An arginine on a target helix stands out at this site, because its side chain offers both a positive charge and a long stalk for a binder to lean on. The target is the BetR N-terminal domain-containing transcription regulator from Rothia, possibly just one domain of it, and the binder is an antibody Fv. All complexes here are computer models, and the binding outcomes are predictions drawn from them.

Target sequence: MYFMNTGRSISVEVGMNVRAELARSGQTIAAAATALNMSAPAFRRRLKGQVPFNVAELKEIQRITGTPFSDLVKVTEKAIAV

Starting Fv: VH: QVQLQQSGAELVRPGTSVKISCKASGYDATDSWIGWVKQRPGHGLEWIGDIYPGEGKINYNEKFKGKATLTADTSSSTAYMQLSSLTSEDSAVYFCATNIVYTQYWGQGTTLTVSS VL: DIQMTQSSSSFSVSLGDRTTITCKASEDVSNRLAWFQQKPGNAPRLLISGASILRTGVPSRFSGSGSGKDYTLSITSLQTEDVATYYCQQFEKKPRTFGGGTKLEIK

A model of the two together, with the target as the first chain:
């Protein structure tokens, strides 16, 4: 699978999930950032995984997008093999 | 205070075009997606497409490509949908709608009647 | 396109009773499922998104459940203002698609 550590951090994967669910639900990055009381650049840093989303922020994103919370925090199965 | 106000009912002949407007007030339409929905008796609700004027992005249901054209005028906070080559199958109520964070707002609907 | 089927076109229900409305998708929509209420002459009103997430201002007697392809809207203690047509909508894949609607009537 991956012998080199090219895996994404959990923060990067959560950020990717959030971006996908905003698109799926017809919500803009600007509107979501405003709802979380942050600037669009601060929100984009979270979408890139440079800063993690906290739990309160993810619960609000769940309300905005109509996405199950488990799908927002889902990590890639490839990164974990037993 | 947020309101989407649509243009009035239209009675038109087949083969013509019509342009339905959706004016946002209490909110700047350039900061949201404006979606369009068609409703005919017996055919339910159909999503036509949506437009994000602030970034010039448009999505169409493939079924409505060539039929519907979505535009927006940012200076007047108004979205438009033009329907071309009208037939009786285009007779319907058309709605615009938007999501503003936690709340979804809808226009009042525009009834289009295409009559020979 | 994902087909959404509401098998019942109408129900007659007594005031105060519990009723359920079902919606079946032609493929897994992973809880990207919304429920709308529409009264004659009015636009649809979003009640529930994410299969079970109640929207602000919607009475708590409304609830949603389901997963995969099968979803349910429940109304407990039916009120007169709940007489309407109810639509499901999937937003898993574009184009978004709606069910055919289920009309609730009072006996």
């Amino acid at each position: 699978m991956y012998f080199m550590n090219t895996g994404r951090s959990i923060s990067v994967e959560v950020g990717m999930n959030v971006r996908a669910e905003l698109a799926r639900s017809g919500q803009t990055i600007a509107a979501a950032a405003t709802a979380l009381n942050m600037s669009a650049p601060a929100f984009r840093r979270r979408l890139k995984g440079q800063v993690p989303f906290n739990v309160a922020e993810l619960k609000e994103i769940q309300r905005i997008t109509g996405t199950p919370f488990s799908d927002l925090v889902k990590v890639t199965e490839k990164a974990i093999a037993v | 205070q947020v309101q989407l106000q649509q243009s009035g009912a239209e009675l038109v002949r087949p083969g013509t075009s019509v342009k339905i407007s959706c004016k946002a007030s209490g909110y700047d339409a350039t900061d949201s997606w404006i979606g369009w929905v068609k409703q005919r008796p017996g055919h339910g609700l159909e999503w036509i497409g949506d437009i994000y004027p602030g970034e010039g992005k448009i999505n169409y249901n493939e079924k409505f490509k060539g039929k519907a054209t979505l535009t927006a005028d940012t200076s007047s906070s108004t979205a438009y949908m033009q329907l071309s080559s009208l037939t009786s199958e285009d007779s319907a109520v058309y709605f615009c709608a938007t999501n503003i964070v936690y709340t979804q707002y809808w226009g009042q609907g525009t009834t289009l009647t295409v009559s020979s | 396109d994902i087909q959404m089927t509401q098998s019942s076109s109408s129900f007659s229900v007594s005031l105060g009773d519990r009723t359920t409305i079902t919606c079946k998708a032609s493929e897994d929509v992973s809880n990207r499922l919304a429920w709308f209420q529409q009264k004659p002459g009015n636009a649809p009103r979003l009640l529930i998104s994410g299969a079970s997430i109640l929207r602000t201002g919607v009475p708590s007697r409304f609830s949603g459940s389901g997963s995969g392809k099968d979803y349910t809207l429940s109304i407990t203690s039916l009120q007169t203002e709940d007489v309407a047509t109810y639509y499901c909508q999937q937003f898993e894949k574009k184009p978004r698609t709606f069910g055919g609607g289920t009309k609730l009537e009072i006996k």

Numbering runs sequentially along each chain. Antibody residues are marked heavy-chain or light-chain, and unmarked residues belong to the target.

That arginine is Arg24. At the start, the light chain surrounds it and also reaches Glu21, Asp71 and the stretch from Gln62 to Pro68. The heavy chain meets the Gly26–Thr28 loop and the helical residues Ala35, Glu60, Arg63 and Ile64. Each variant is built on the incumbent, the best design so far, and compared with it.

## Variant 1: light-chain 30

Light-chain Ser30→Arg replaces a CDR-L1 residue that only grazes Pro68 and Asp71. Predicted binding goes up sharply, and the variant becomes the incumbent. The new arginine lies near the like-charged Arg24, while heavy-chain Asp31 gains a hydrogen bond to Thr28. Attraction to nearby acids may help, but these contacts do not explain so large a gain.

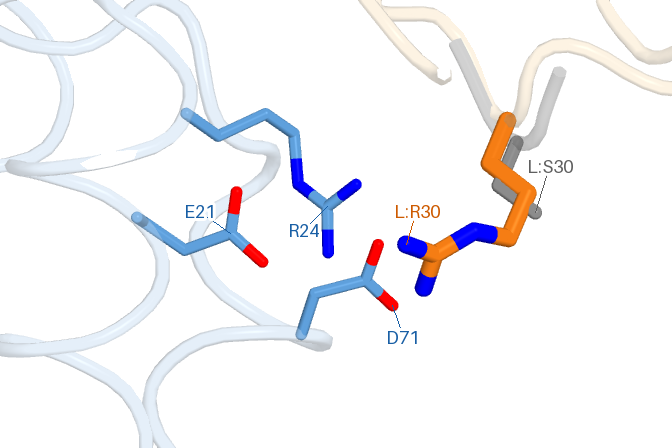
Light-chain Ser30→Arg near Glu21, Arg24 and Asp71, with the old side chain gray, the new one orange and target residues blue. In every panel, a dashed line is a polar contact in that particular model; a bond that most other predictions lack is treated as absent in the text.

## Variant 2: heavy-chain 100, light-chain 32

Heavy-chain Ile100→Val shortens a CDR-H3 residue that brushes Gln27. Light-chain Arg32→Glu reverses a CDR-L1 charge that forms salt bridges with Glu21 and Asp71 alongside Arg24. The prediction flags a large possible affinity loss, and the variant is dropped. It cannot be placed reliably on the target. Repulsion between acids is the likely cause, although neither mutation is isolated.

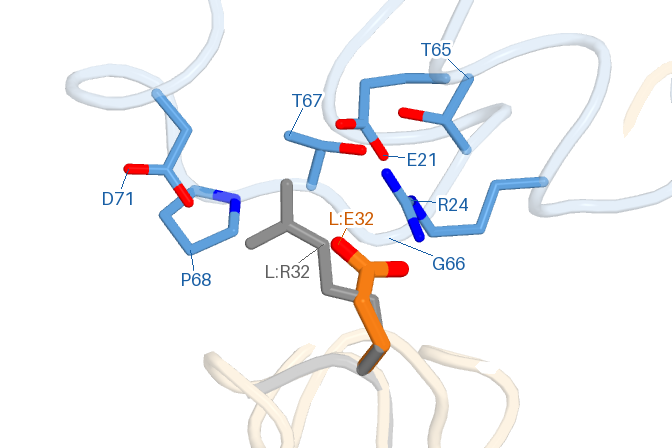
Light-chain Arg32→Glu, overlaid on the earlier pose, with Glu21, Arg24 and Asp71.

## Variant 3: light-chain 91 and 92

In CDR-L3, light-chain Phe91→Tyr alters a ring lying against Arg24 and Ser25, and light-chain Glu92→Tyr removes a salt bridge to Arg24. The variant outperforms the incumbent in predicted binding, and both mutations carry forward.

Light-chain Tyr91 adds a hydrogen bond to the Thr65 backbone. Light-chain Tyr92 rests on Arg24 and keeps the bond its own backbone makes there. Aromatic rings often suit arginine, which may make up for the lost charge pair.

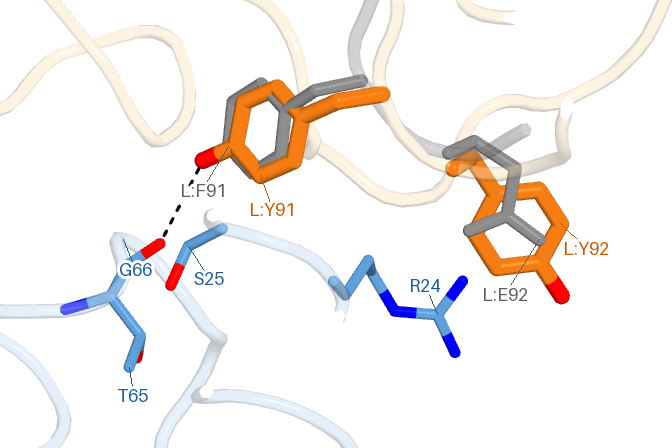
Light-chain Phe91→Tyr and Glu92→Tyr with Arg24, Ser25, Thr65 and Gly66.

## Variant 4: light-chain 30 and 91

Light-chain Arg30→Gln neutralizes a residue that now forms a salt bridge with Asp71, near Lys74. Light-chain Tyr91→Arg removes the ring beside Arg24 and Ser25. The predicted advantage goes to the incumbent by a wide margin.

The glutamine scarcely reaches Asp71. The new arginine bonds to Arg24 through its backbone, and light-chain Tyr92 no longer rests there. Losing the salt bridge and losing aromatic cover could both contribute.

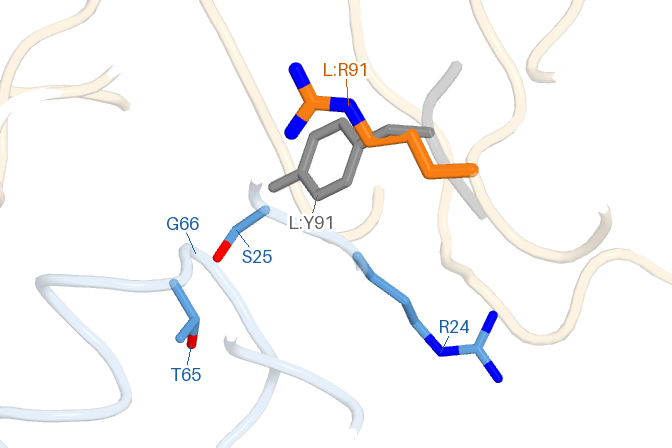
Light-chain Tyr91→Arg with Arg24, Ser25, Thr65 and Gly66.

## Variant 5: heavy-chain 31

Heavy-chain Asp31→Tyr replaces a CDR-H1 acid that hydrogen-bonds to the Ala30 backbone. It is expected to weaken binding greatly and is discarded. That bond gives way to one between the tyrosine's backbone and Thr28. The position may prefer an acid, or may accommodate a ring poorly.

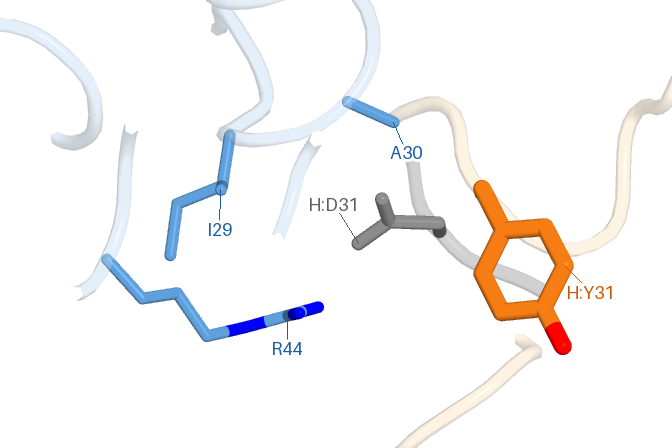
Heavy-chain Asp31→Tyr with Ile29, Ala30 and Arg44.

## Variant 6: heavy-chain 32

Heavy-chain Ser32→Phe enlarges a CDR-H1 residue in faint contact with Thr28. Modelled binding goes down steeply, so the incumbent stands. The ring reaches Ala31, but light-chain Ile53 loses contact with Arg63, and light-chain Tyr91 with Ser25. Such distant changes suggest that the ring shifts the whole pose.

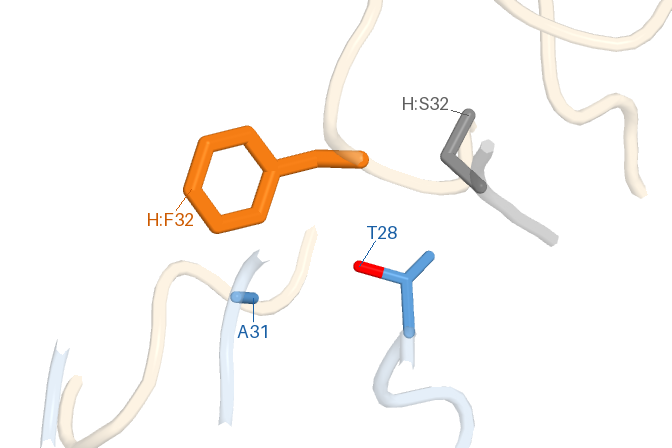
Heavy-chain Ser32→Phe with Thr28 and Ala31.

## Variant 7: heavy-chain 102, light-chain 53

Heavy-chain Tyr102→Phe removes the hydroxyl from a CDR-H3 ring that bonds to Glu60 and touches Ala35, Arg63 and Ile64. Light-chain Ile53→Leu reshapes a CDR-L2 contact with Arg63. The model flags a possible affinity loss, a plain one, and neither mutation is kept.

The leucine touches Arg63 and Gly66, while the phenylalanine retains only Arg63 and Ile64. The missing Glu60 bond is a plausible cause, though the leucine may contribute.

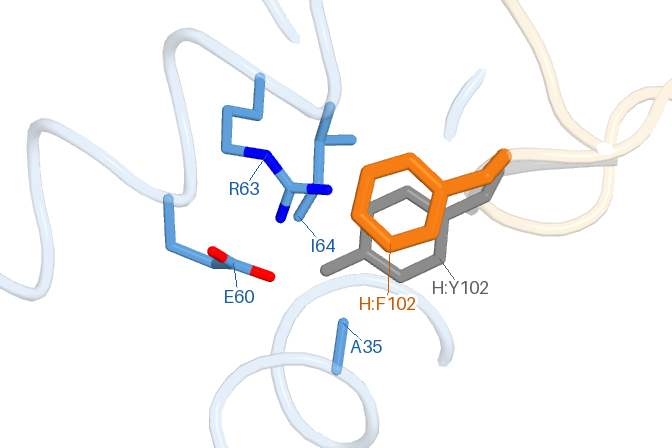
Heavy-chain Tyr102→Phe with Ala35, Glu60, Arg63 and Ile64.

## Variant 8: heavy-chain 101

Heavy-chain Val101→Trp enlarges a CDR-H3 residue nestled among Ala31, Ala35 and Ile64, whose backbone bonds to Gln27. In the prediction it badly underperforms the incumbent and is set aside. Tryptophan lies against Thr34 and Ala35, giving up the other contacts, including the Gln27 bond. It is probably too large for this recess.

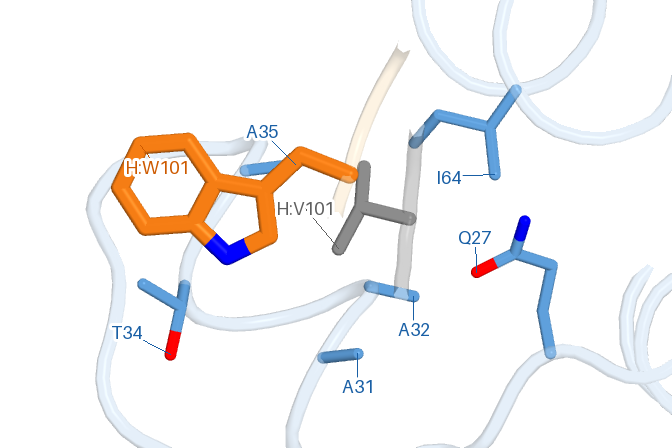
Heavy-chain Val101→Trp with Gln27, Ala31, Thr34, Ala35 and Ile64.

## Variant 9: light-chain 32

Light-chain Arg32→Gln neutralizes the residue that pairs with Glu21 and Asp71 and touches Arg24 and Pro68. The incumbent holds a large advantage in computed binding. Glutamine keeps only the Arg24 contact. With this mutation isolated, we can infer that the salt bridges outweigh any repulsion from Arg24.

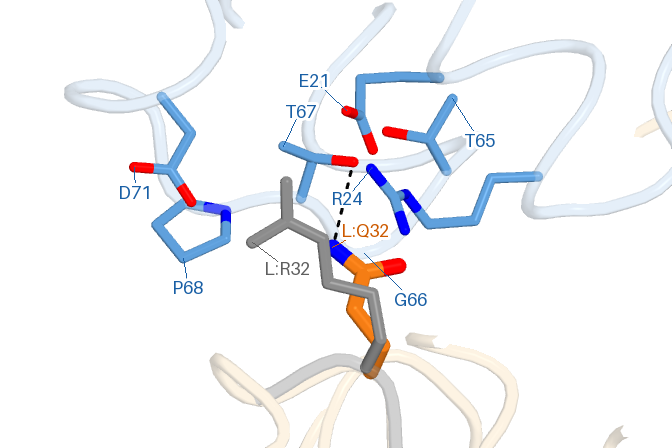
Light-chain Arg32→Gln with Glu21, Arg24, Pro68 and Asp71.

## Variant 10: heavy-chain 100 and 101

Heavy-chain Ile100→Leu reshapes the residue skimming Gln27, and heavy-chain Val101→Ala trims the one among Ala31, Ala35 and Ile64. The pair is expected to improve binding, and both mutations join the incumbent.

The leucine makes only glancing contacts, while the alanine keeps Ile64 and the backbone bond to Gln27. Elsewhere, light-chain Tyr91 gains a bond to the Gly66 backbone, and light-chain Ile53 reaches Gln62. The Fv may settle more closely, but the credit cannot be divided.

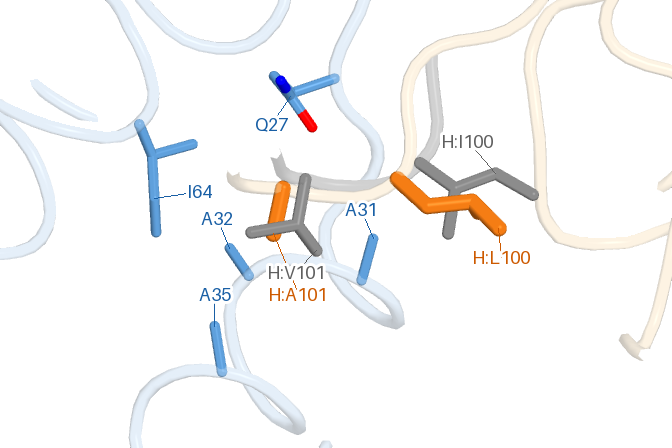
Heavy-chain Val101→Ala and Ile100→Leu with Gln27, Ala31, Ala35 and Ile64.

## Variant 11: heavy-chain 32

Heavy-chain Ser32→Leu changes the residue that grazes Thr28. Predicted binding stays about where it was, and serine remains. Leucine also makes little contact with Thr28. The earlier trouble with phenylalanine may therefore reflect its larger, rigid ring.

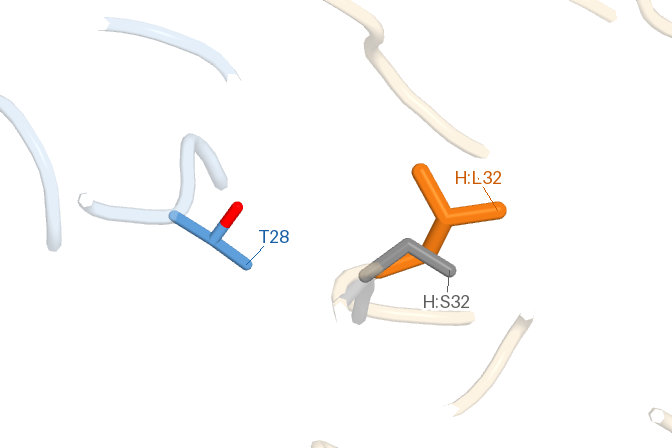
Heavy-chain Ser32→Leu beside Thr28.

## Variant 12: heavy-chain 52, light-chain 32

Heavy-chain Tyr52→Leu removes a CDR-H2 ring lying on Thr28, and light-chain Arg32→Thr removes the partner of Glu21 and Asp71. The prediction warns of a large possible affinity loss, and the incumbent stays. No trustworthy bound arrangement emerges. Losing the arginine could suffice, as glutamine suggested, so we learn little about the tyrosine.

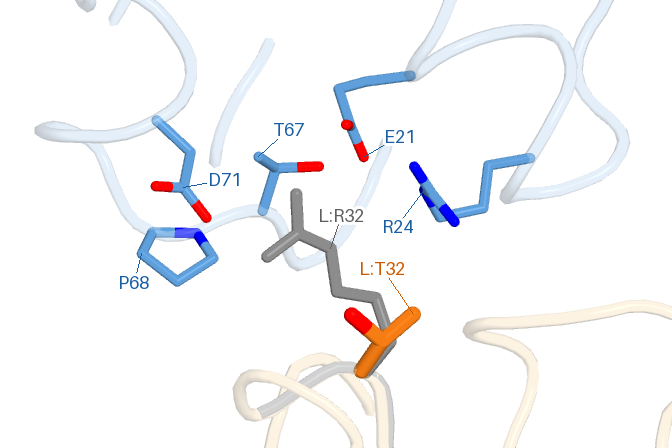
Light-chain Arg32→Thr, overlaid on the earlier pose, with Glu21, Arg24 and Asp71.

## Variant 13: heavy-chain 32, light-chain 91

Heavy-chain Ser32→Ala alters the marginal Thr28 contact. Light-chain Tyr91→Phe deletes the hydroxyl that bonds to the Thr65 and Gly66 backbones. In the model, the variant performs like the incumbent and is not adopted.

The alanine still grazes Thr28, and the phenylalanine still covers Arg24 and Ser25. Unless the mutations offset each other, the ring seems to matter more than its hydrogen bonds.

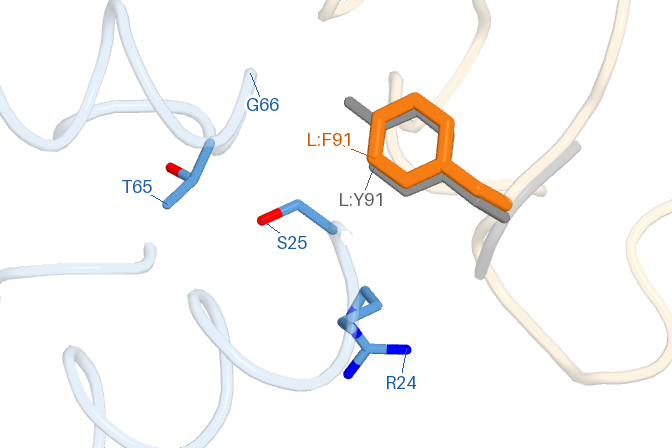
Light-chain Tyr91→Phe with Arg24, Ser25, Thr65 and Gly66.

## Variant 14: light-chain 50

Light-chain Gly50→Ala adds a methyl group where CDR-L2 just meets Gly66. The predicted advantage lies heavily with the incumbent. Alanine presses against Gly66, light-chain Ile53 loses its contact there, and light-chain Tyr91 moves off Arg24 and Ser25 toward Gly66. Even a methyl appears to crowd this close approach.

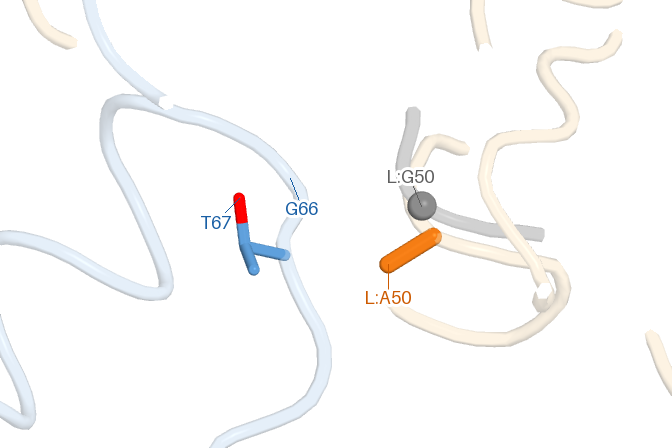
Light-chain Gly50→Ala with Gly66 and Thr67.

## Variant 15: heavy-chain 31

Heavy-chain Asp31→Glu lengthens an acid that now touches Ala30 and bonds to Thr28 through its backbone. It is expected to leave binding much as it is, so aspartate stays. Glutamate preserves both contacts and the charge, which may explain why it is tolerated where tyrosine was not.

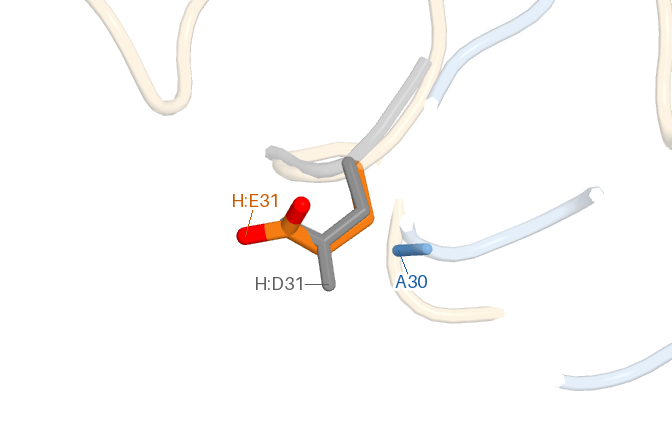
Heavy-chain Asp31→Glu beside Ala30.

## Variant 16: heavy-chain 99

Heavy-chain Asn99→Gln extends a CDR-H3 amide that bonds to the Ser25 and Gly26 backbones. Computed binding stays roughly level, and asparagine is retained. Glutamine keeps the Ser25 bond and trades the Gly26 bond for contact with Gln27, apparently an even exchange.

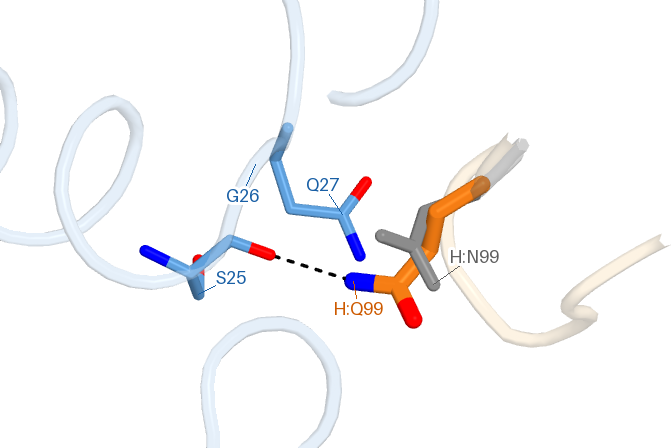
Heavy-chain Asn99→Gln with Ser25, Gly26 and Gln27.

## What the predictions favor

The best design overall is variant 10, predicted to bind far better than the start, with a confidently modelled interface. It carries light-chain Ser30→Arg, Phe91→Tyr and Glu92→Tyr, and heavy-chain Ile100→Leu and Val101→Ala.

Final Fv: VH: QVQLQQSGAELVRPGTSVKISCKASGYDATDSWIGWVKQRPGHGLEWIGDIYPGEGKINYNEKFKGKATLTADTSSSTAYMQLSSLTSEDSAVYFCATNLAYTQYWGQGTTLTVSS VL: DIQMTQSSSSFSVSLGDRTTITCKASEDVRNRLAWFQQKPGNAPRLLISGASILRTGVPSRFSGSGSGKDYTLSITSLQTEDVATYYCQQYYKKPRTFGGGTKLEIK

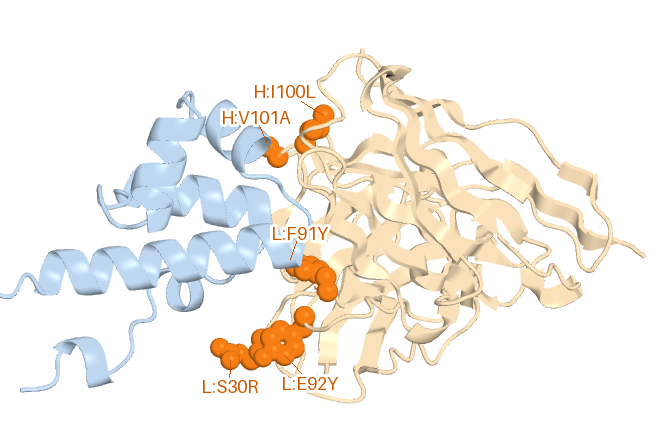
The final complex, with the target pale blue, the binder pale orange and side chains that differ from the start as orange spheres.

On the light chain, the predictions favor arginines at 30 and 32, facing Asp71 and the Glu21–Asp71 pair respectively. They favor aromatic rings at 91 and 92 against Arg24, and glycine at 50 opposite Gly66.

On the heavy chain, they favor a small residue at 101 that preserves the backbone bond to Gln27, and probably tyrosine at 102 for Glu60. Either acid serves at 31, either amide at 99, and serine, alanine or leucine at 32. Heavy-chain Trp33 and light-chain Asn31, Arg55 and Arg96 also contact the target but remain untested.

The changes to avoid, on these predictions, are loss of the light-chain Arg32 charge, even a methyl at light-chain 50, and bulky rings at heavy-chain 31, 32 or 101.